Designing a minibinder against Dietzia integration host factor

The target is integration host factor from Dietzia, a bacterial DNA-binding protein; the sequence used may be just one domain of it.

Target sequence: MSLPTLTPEQRAQALEKAAQARQLRAKLKEDIAAGKVTLPALMDDEFGPYADTPEIVNKTKVVQLLQAVKGIGTVKAETLMAQCNIAENRRLGGLGRDQRRRLTQALAEVTG

The starting design is a helical minibinder of 86 residues: SEKEAERIFQMFFKKIMNAFDVDDLNSLYRQAEKEAAKHPNDKFIRELLRQLKDLIKEVRRYFKDDDDDDEEDRKSKKKSKKKEDQ

Predicted starting complex, target first:
Amino acid sequence: MSLPTLTPEQRAQALEKAAQARQLRAKLKEDIAAGKVTLPALMDDEFGPYADTPEIVNKTKVVQLLQAVKGIGTVKAETLMAQCNIAENRRLGGLGRDQRRRLTQALAEVTG
Amino acid sequence: SEKEAERIFQMFFKKIMNAFDVDDLNSLYRQAEKEAAKHPNDKFIRELLRQLKDLIKEVRRYFKDDDDDDEEDRKSKKKSKKKEDQ
């Protein structure tokens, strides 16, 4: 009996999956920048074009999504998160209802 | 224990396939280290987990944000302490 080993095919599958996840995250950020989907809508579980893959949205870091919004860079994103008591590495799906409401309100004040 | 090794492999491989970002991969790496420690005398499982840890490191590269990297941390390890006279 041979030692179980990672096959080249399995390795390629894992790398392909990772590339897909990265591509989906990049597309989400692009769609936010273009206004095709908004962070407030996503926080209200209105996933629009992402309705079939809500996991991608909910696993993305809040800081990355904020930085995708036009007019919000790194400093402003960190400031908004601190104002809303959102930890620096928090994923969108991990936000509580109060945090979602506060962040939605803060975003309206900054972008609107 | 070959059945156990296969189950461990499938569990970790599925988790690697479903990893979303660097934090997922770092957590899986630590889990793989912890799992290997449970089997100190099972070279079959230890070699399997070594291969899985190597894959985790490889996949992790796909998730790094180039803009936010302080530095690729493949460089030197500290602790290379050598006292050499001469």

The site runs from the target's N-terminal loop (Leu3 to Leu6), along a helix bearing Ala14, Ala18 and Arg25, to a basic patch around Lys59, Lys61 and Arg91. All structures and outcomes here are computed, with effects on binding judged from predicted complexes rather than measured. Each mutant is made from, and compared with, the best design so far, called the parent.

1. The binder's Phe63, in its third helix, rests against target Ala18 and Ala21. Would swapping phenylalanine 63 to leucine help or hurt the interaction?

Result: It is predicted to help, and this mutant becomes the parent. Leu63 keeps the contact with Ala18 and forms a backbone hydrogen bond to target Arg25, which also gains a salt bridge with binder Asp65. The smaller side chain may let this end of the helix settle closer to the arginine.

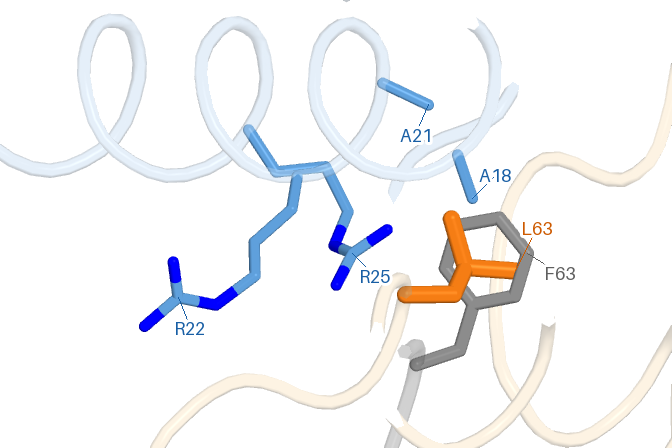
Phenylalanine 63 to leucine near target Ala18, Ala21, Arg22 and Arg25, with the old side chain gray, the new one orange and target residues blue. These views use one predicted model apiece and draw its polar contacts as dashes; the text counts only contacts that most of the models share.

2. Phe13, in the binder's first helix, touches target Leu6 and Gln10. Does phenylalanine 13 to tyrosine make a better or a worse binder?

Result: Neither; predicted binding stays comparable, and the parent stands. Tyr13 keeps both contacts and hydrogen-bonds to the backbone of Gln10. The added bond may only repay the cost of taking a hydroxyl out of water.

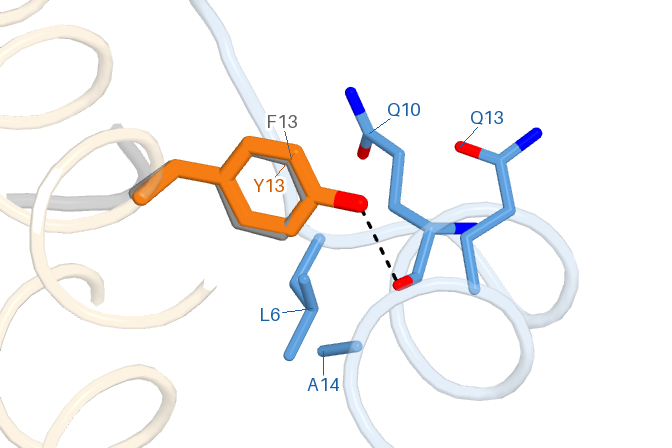
Phenylalanine 13 to tyrosine near target Leu6, Gln10, Gln13 and Ala14.

3. Binder Glu6 grazes target Pro4, binder Ala19 grazes target Ala21, and binder Phe44 covers target Leu3 and Pro4. Where do glutamate 6 to asparagine, alanine 19 to glycine and phenylalanine 44 to glutamine together belong: stronger, weaker or no change?

Result: Much weaker, by prediction, so the swaps are dropped. Asn6 meets Pro4, Gly19 has no lasting contact, and Gln44 retains only Leu3. Binder Phe20 and Leu63 lose contacts with target Arg25. Glycine may loosen the loop carrying Phe20, but no single swap can be blamed.

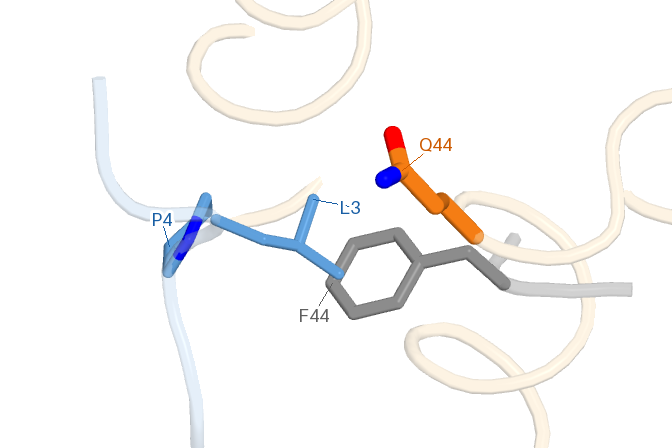
Phenylalanine 44 to glutamine near target Leu3 and Pro4.

4. The binder's loop residue Asp21 forms salt bridges with target Lys61 and Arg91. Should we worry that aspartate 21 to serine might wreck binding?

Result: No, it seems to leave modelled binding alone, and the parent stays. Ser21 only brushes target Lys59 and Arg91. The binder shifts, and its Asp23 replaces its Asp24 as Arg91's partner, suggesting that neighbouring acids can cover for one another.

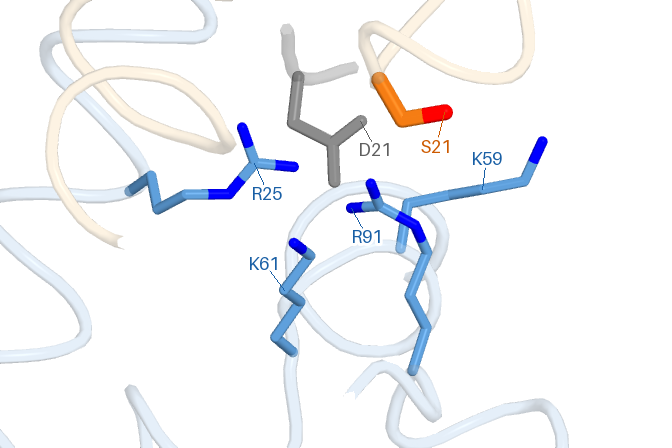
Aspartate 21 to serine near target Lys59, Lys61 and Arg91.

5. Glu84, near the binder's C-terminus, has no lasting contact with the target. Would glutamate 84 to glutamine help or hurt?

Result: Neither, really, in the prediction, so the parent is kept. Gln84 is equally unengaged, and a charge outside the interface probably matters little.

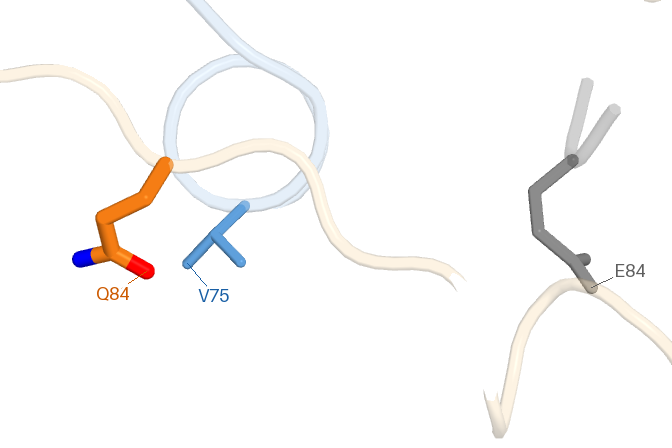
Glutamate 84 to glutamine near target Val75, with the old binder laid onto the new pose.

6. Ala19, in the loop after the binder's first helix, lightly touches target Ala21. Is the binder better or worse with alanine 19 to methionine?

Result: A worse binder is predicted, and Ala19 stays. Met19 finds no stable partner, while binder Leu63 and Asp65 lose their bonds to target Arg25. The harm looks indirect, perhaps because this loop is sensitive to side-chain size.

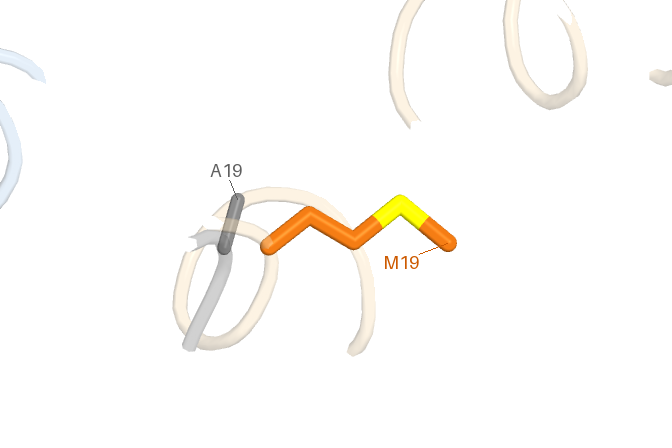
Alanine 19 to methionine, with no target residue close enough to draw.

7. In the binder's fourth helix, Asp68 hydrogen-bonds to target Gln64, while Glu84 and Asp85 hold no contacts. Do aspartate 68 to proline, glutamate 84 to aspartate and aspartate 85 to threonine together give stronger binding, weaker binding or no change?

Result: No change is predicted, and none is carried forward. None of the new residues engages the target, so the hydrogen bond from position 68 appears dispensable here.

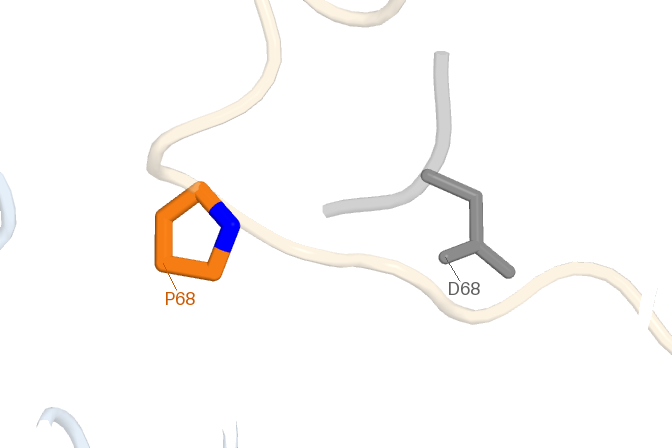
Aspartate 68 to proline, with the old binder laid onto the new pose and no target residue close enough to draw.

8. Binder Phe20 nestles among target Arg25, Ile56, Lys59 and Thr60. Binder Asp21 pairs with target Lys61 and Arg91, and binder Leu55 touches target Leu6, Arg11 and Ala14. Are phenylalanine 20 to threonine, aspartate 21 to alanine and leucine 55 to phenylalanine together cause for worry?

Result: No, computed binding is about the same, and the parent remains. Thr20 keeps only Ile56 and a backbone hydrogen bond to Arg25, Ala21 leans on Lys59, and Phe55 extends to target Leu15. Gains along the target helix may offset losses at the loop, though the effects cannot be separated.

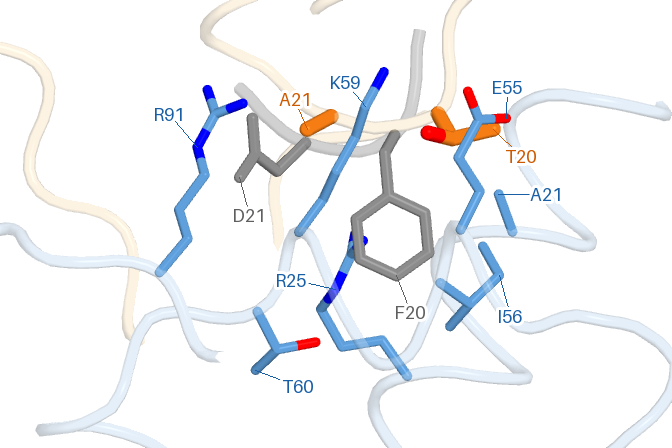
Phenylalanine 20 to threonine and aspartate 21 to alanine near target Arg25, Ile56, Lys59, Thr60 and Arg91.

9. Phe9, in the binder's first helix, lies against target Pro4, Leu6 and Gln10. Would phenylalanine 9 to leucine help or hurt?

Result: Neither, according to the prediction, so Phe9 stays. Leu9 touches target Pro4 and Thr5 but gives up Leu6 and Gln10. A sizeable hydrophobic group apparently serves even without a ring.

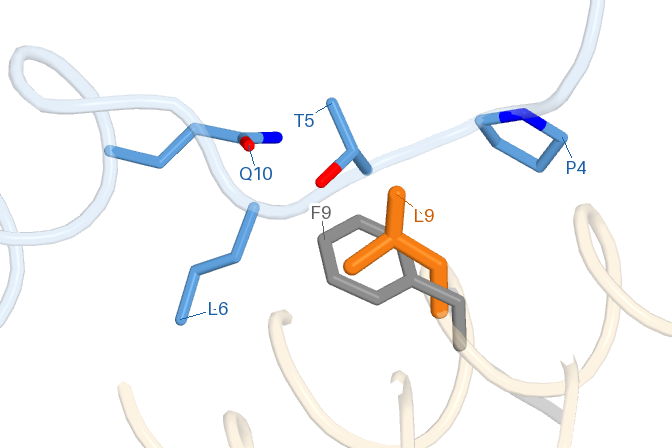
Phenylalanine 9 to leucine near target Pro4, Thr5, Leu6 and Gln10.

10. Ala5, a turn earlier in that helix, touches target Pro4. Does alanine 5 to isoleucine make the binder better or worse?

Result: It is expected to stay comparable, and the parent is unchanged. Ile5 still meets Pro4, but binder Phe9 and Phe44 no longer do. The added bulk may simply displace other contacts.

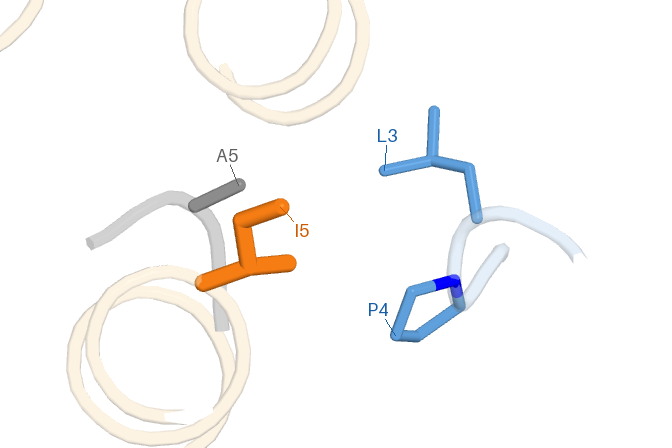
Alanine 5 to isoleucine near target Leu3 and Pro4.

11. Return to binder Phe9 and its contacts with target Pro4, Leu6 and Gln10. Which bin fits phenylalanine 9 to tyrosine: stronger, weaker or no change?

Result: No predicted change, so the swap is set aside. Tyr9 keeps Pro4 and Leu6 and hydrogen-bonds to Gln10, while binder Gln51 loses its hydrogen bond to target Thr5. The preserved ring probably does most of the work.

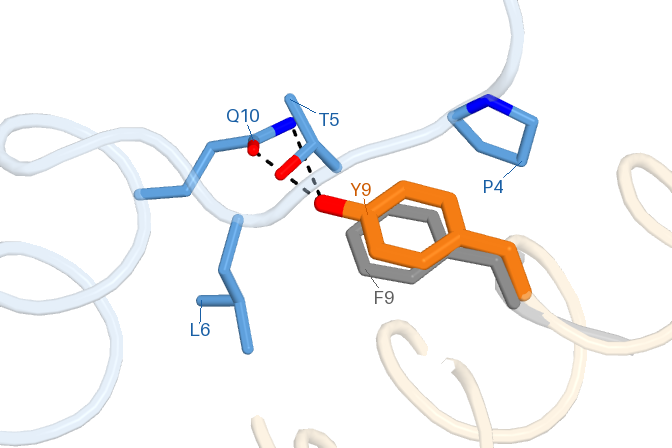
Phenylalanine 9 to tyrosine near target Pro4, Thr5, Leu6 and Gln10.

12. Binder Ala5 touches target Pro4, binder Phe44 covers target Leu3 and Pro4, and binder Asp69 has no regular partner. Should we fear for binding with alanine 5 to leucine, phenylalanine 44 to aspartate and aspartate 69 to glutamate?

Result: No, they are predicted to enhance it, and this mutant becomes the parent. Leu5 meets Pro4, Asp44 retains only Leu3, and Glu69 remains unengaged. Elsewhere, binder Asp21 gains a contact with target Arg25, and binder Asp68 forms a salt bridge with it. A better fit around that arginine may explain the gain, but no one swap can take the credit.

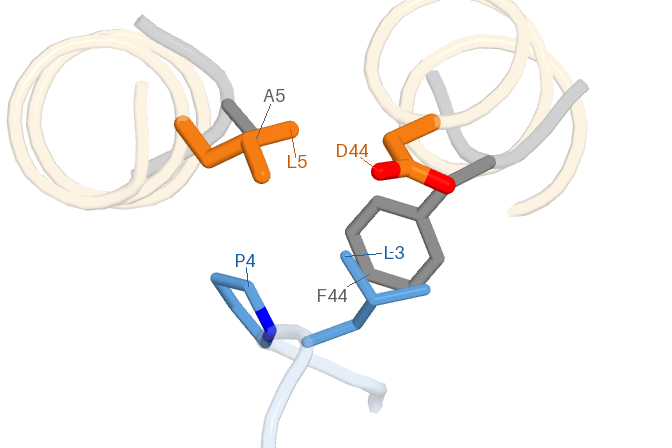
Phenylalanine 44 to aspartate and alanine 5 to leucine near target Leu3 and Pro4.

13. Binder Leu5 touches target Pro4, binder Met17 lies along target Gln13, Ala14 and Lys17, and binder Val59 also meets Ala14. Would leucine 5 to lysine, methionine 17 to asparagine and valine 59 to threonine together help or hurt?

Result: They hurt badly in the prediction and are discarded. Lys5 loses Pro4, Asn17 hydrogen-bonds to Lys17, and Thr59 moves to target Leu15. The binder shifts, pulling its Phe9 and Phe13 off target Gln10. Polar groups probably suit this largely nonpolar surface poorly, though each swap's share is unknown.

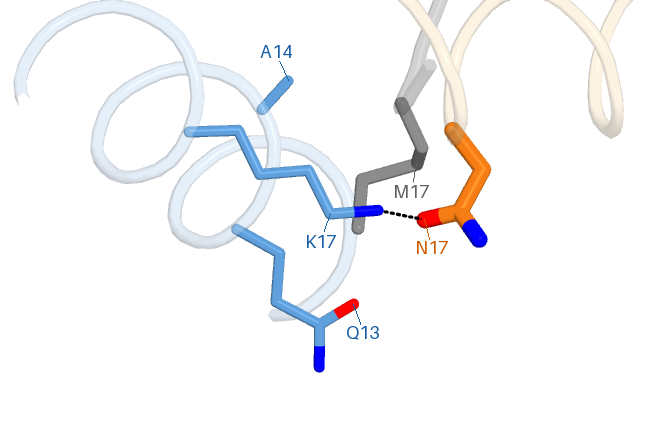
Methionine 17 to asparagine near target Gln13, Ala14 and Lys17.

14. Asp24, in the binder's second helix, forms a salt bridge with target Arg91. Does aspartate 24 to valine yield a better or a worse binder?

Result: A far worse one is predicted, so Asp24 stays. Val24 makes no lasting contact, and binder Phe20 slips off target Arg25 and Thr60. Mutants 4 and 8 lost the same salt bridge harmlessly but kept the aspartate, so the likely problem is replacing an acid with a branched hydrophobic group beside a basic patch.

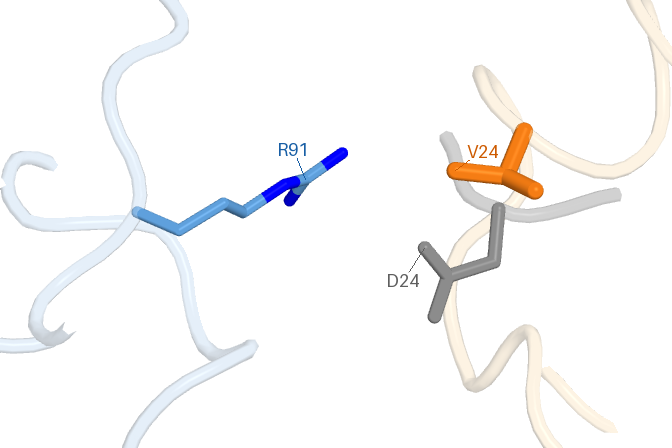
Aspartate 24 to valine near target Arg91.

15. Binder Phe20 sits among target Arg25, Ile56, Lys59 and Thr60. Does phenylalanine 20 to histidine count as stronger, weaker or no change?

Result: Much weaker in the prediction, and Phe20 is kept. His20 loses only Thr60, but the salt bridges from binder Asp65 to target Lys29 and binder Asp68 to target Arg25 also vanish. A polar ring may sit poorly against Ile56 and the basic side chains. Threonine was tolerated in mutant 8, albeit with other swaps and an earlier parent, so phenylalanine may not be the only option.

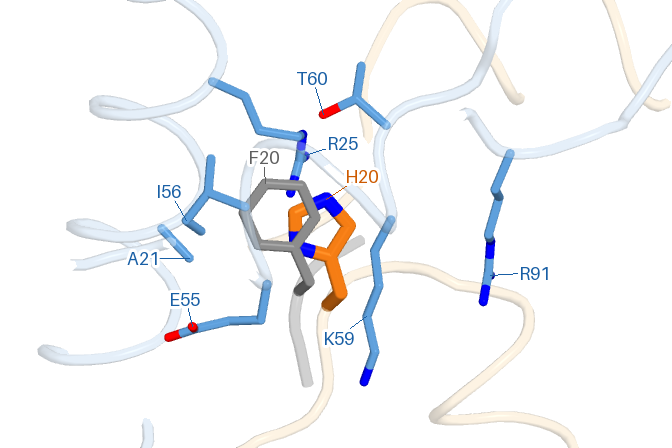
Phenylalanine 20 to histidine near target Arg25, Ile56, Lys59 and Thr60.

16. Binder Phe9 still rests on target Pro4, Leu6 and Gln10. Should we worry about phenylalanine 9 to threonine?

Result: Yes, binding is predicted to worsen sharply, and the parent stands. Thr9 only skims Leu6. Since leucine and tyrosine were tolerated in the earlier parent, threonine is probably too small and polar to cover this patch.

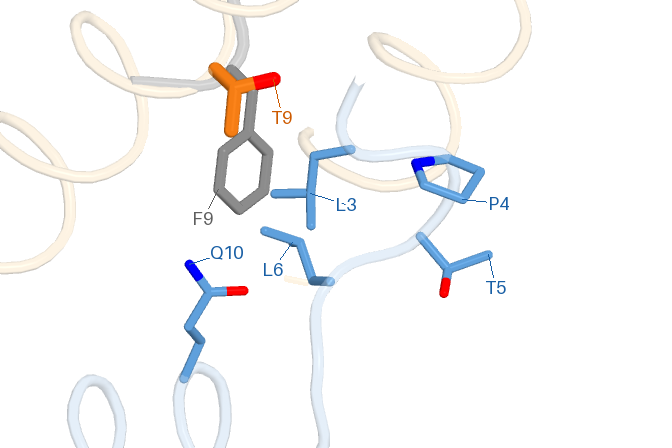
Phenylalanine 9 to threonine near target Pro4, Leu6 and Gln10.

The best design overall is mutant 12, which carries Leu5, Asp44, Leu63 and Glu69. Its interface is modelled with confidence, and its predicted binding is far better than the starting design's.

Final sequence: SEKELERIFQMFFKKIMNAFDVDDLNSLYRQAEKEAAKHPNDKDIRELLRQLKDLIKEVRRYLKDDDDEDEEDRKSKKKSKKKEDQ

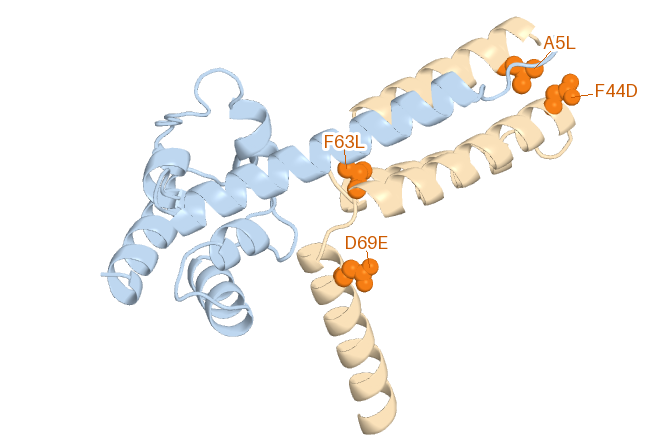
The final complex, with the target pale blue, the binder pale orange and side chains that differ from the start as orange spheres.

For this target, the predictions favor a hydrophobic face flanked by acids. Against the target's N-terminal loop and Gln10, they favor a large hydrophobic residue at binder position 9 (phenylalanine, leucine or tyrosine) and accept either phenylalanine or tyrosine at 13; position 44 need not be aromatic. Along the target helix, binder Met17, Leu55 and Val59 cover Ala14, and leucine is preferred to phenylalanine at 63, beside Ala18. The binder's loop does best with alanine at 19 and phenylalanine at 20, the latter against target Ile56.

Facing the target's Arg25, Lys29, Lys61 and Arg91, the best model places acids at binder positions 21, 23, 24, 65, 67, 68 and 71. Asp24 looks important, whereas Asp21 and Asp68 could be replaced in the earlier parent, and positions 84 and 85 seem to matter little. The predictions warn against threonine at 9, methionine at 19, histidine at 20, valine at 24, and making positions 5, 17 and 59 polar together.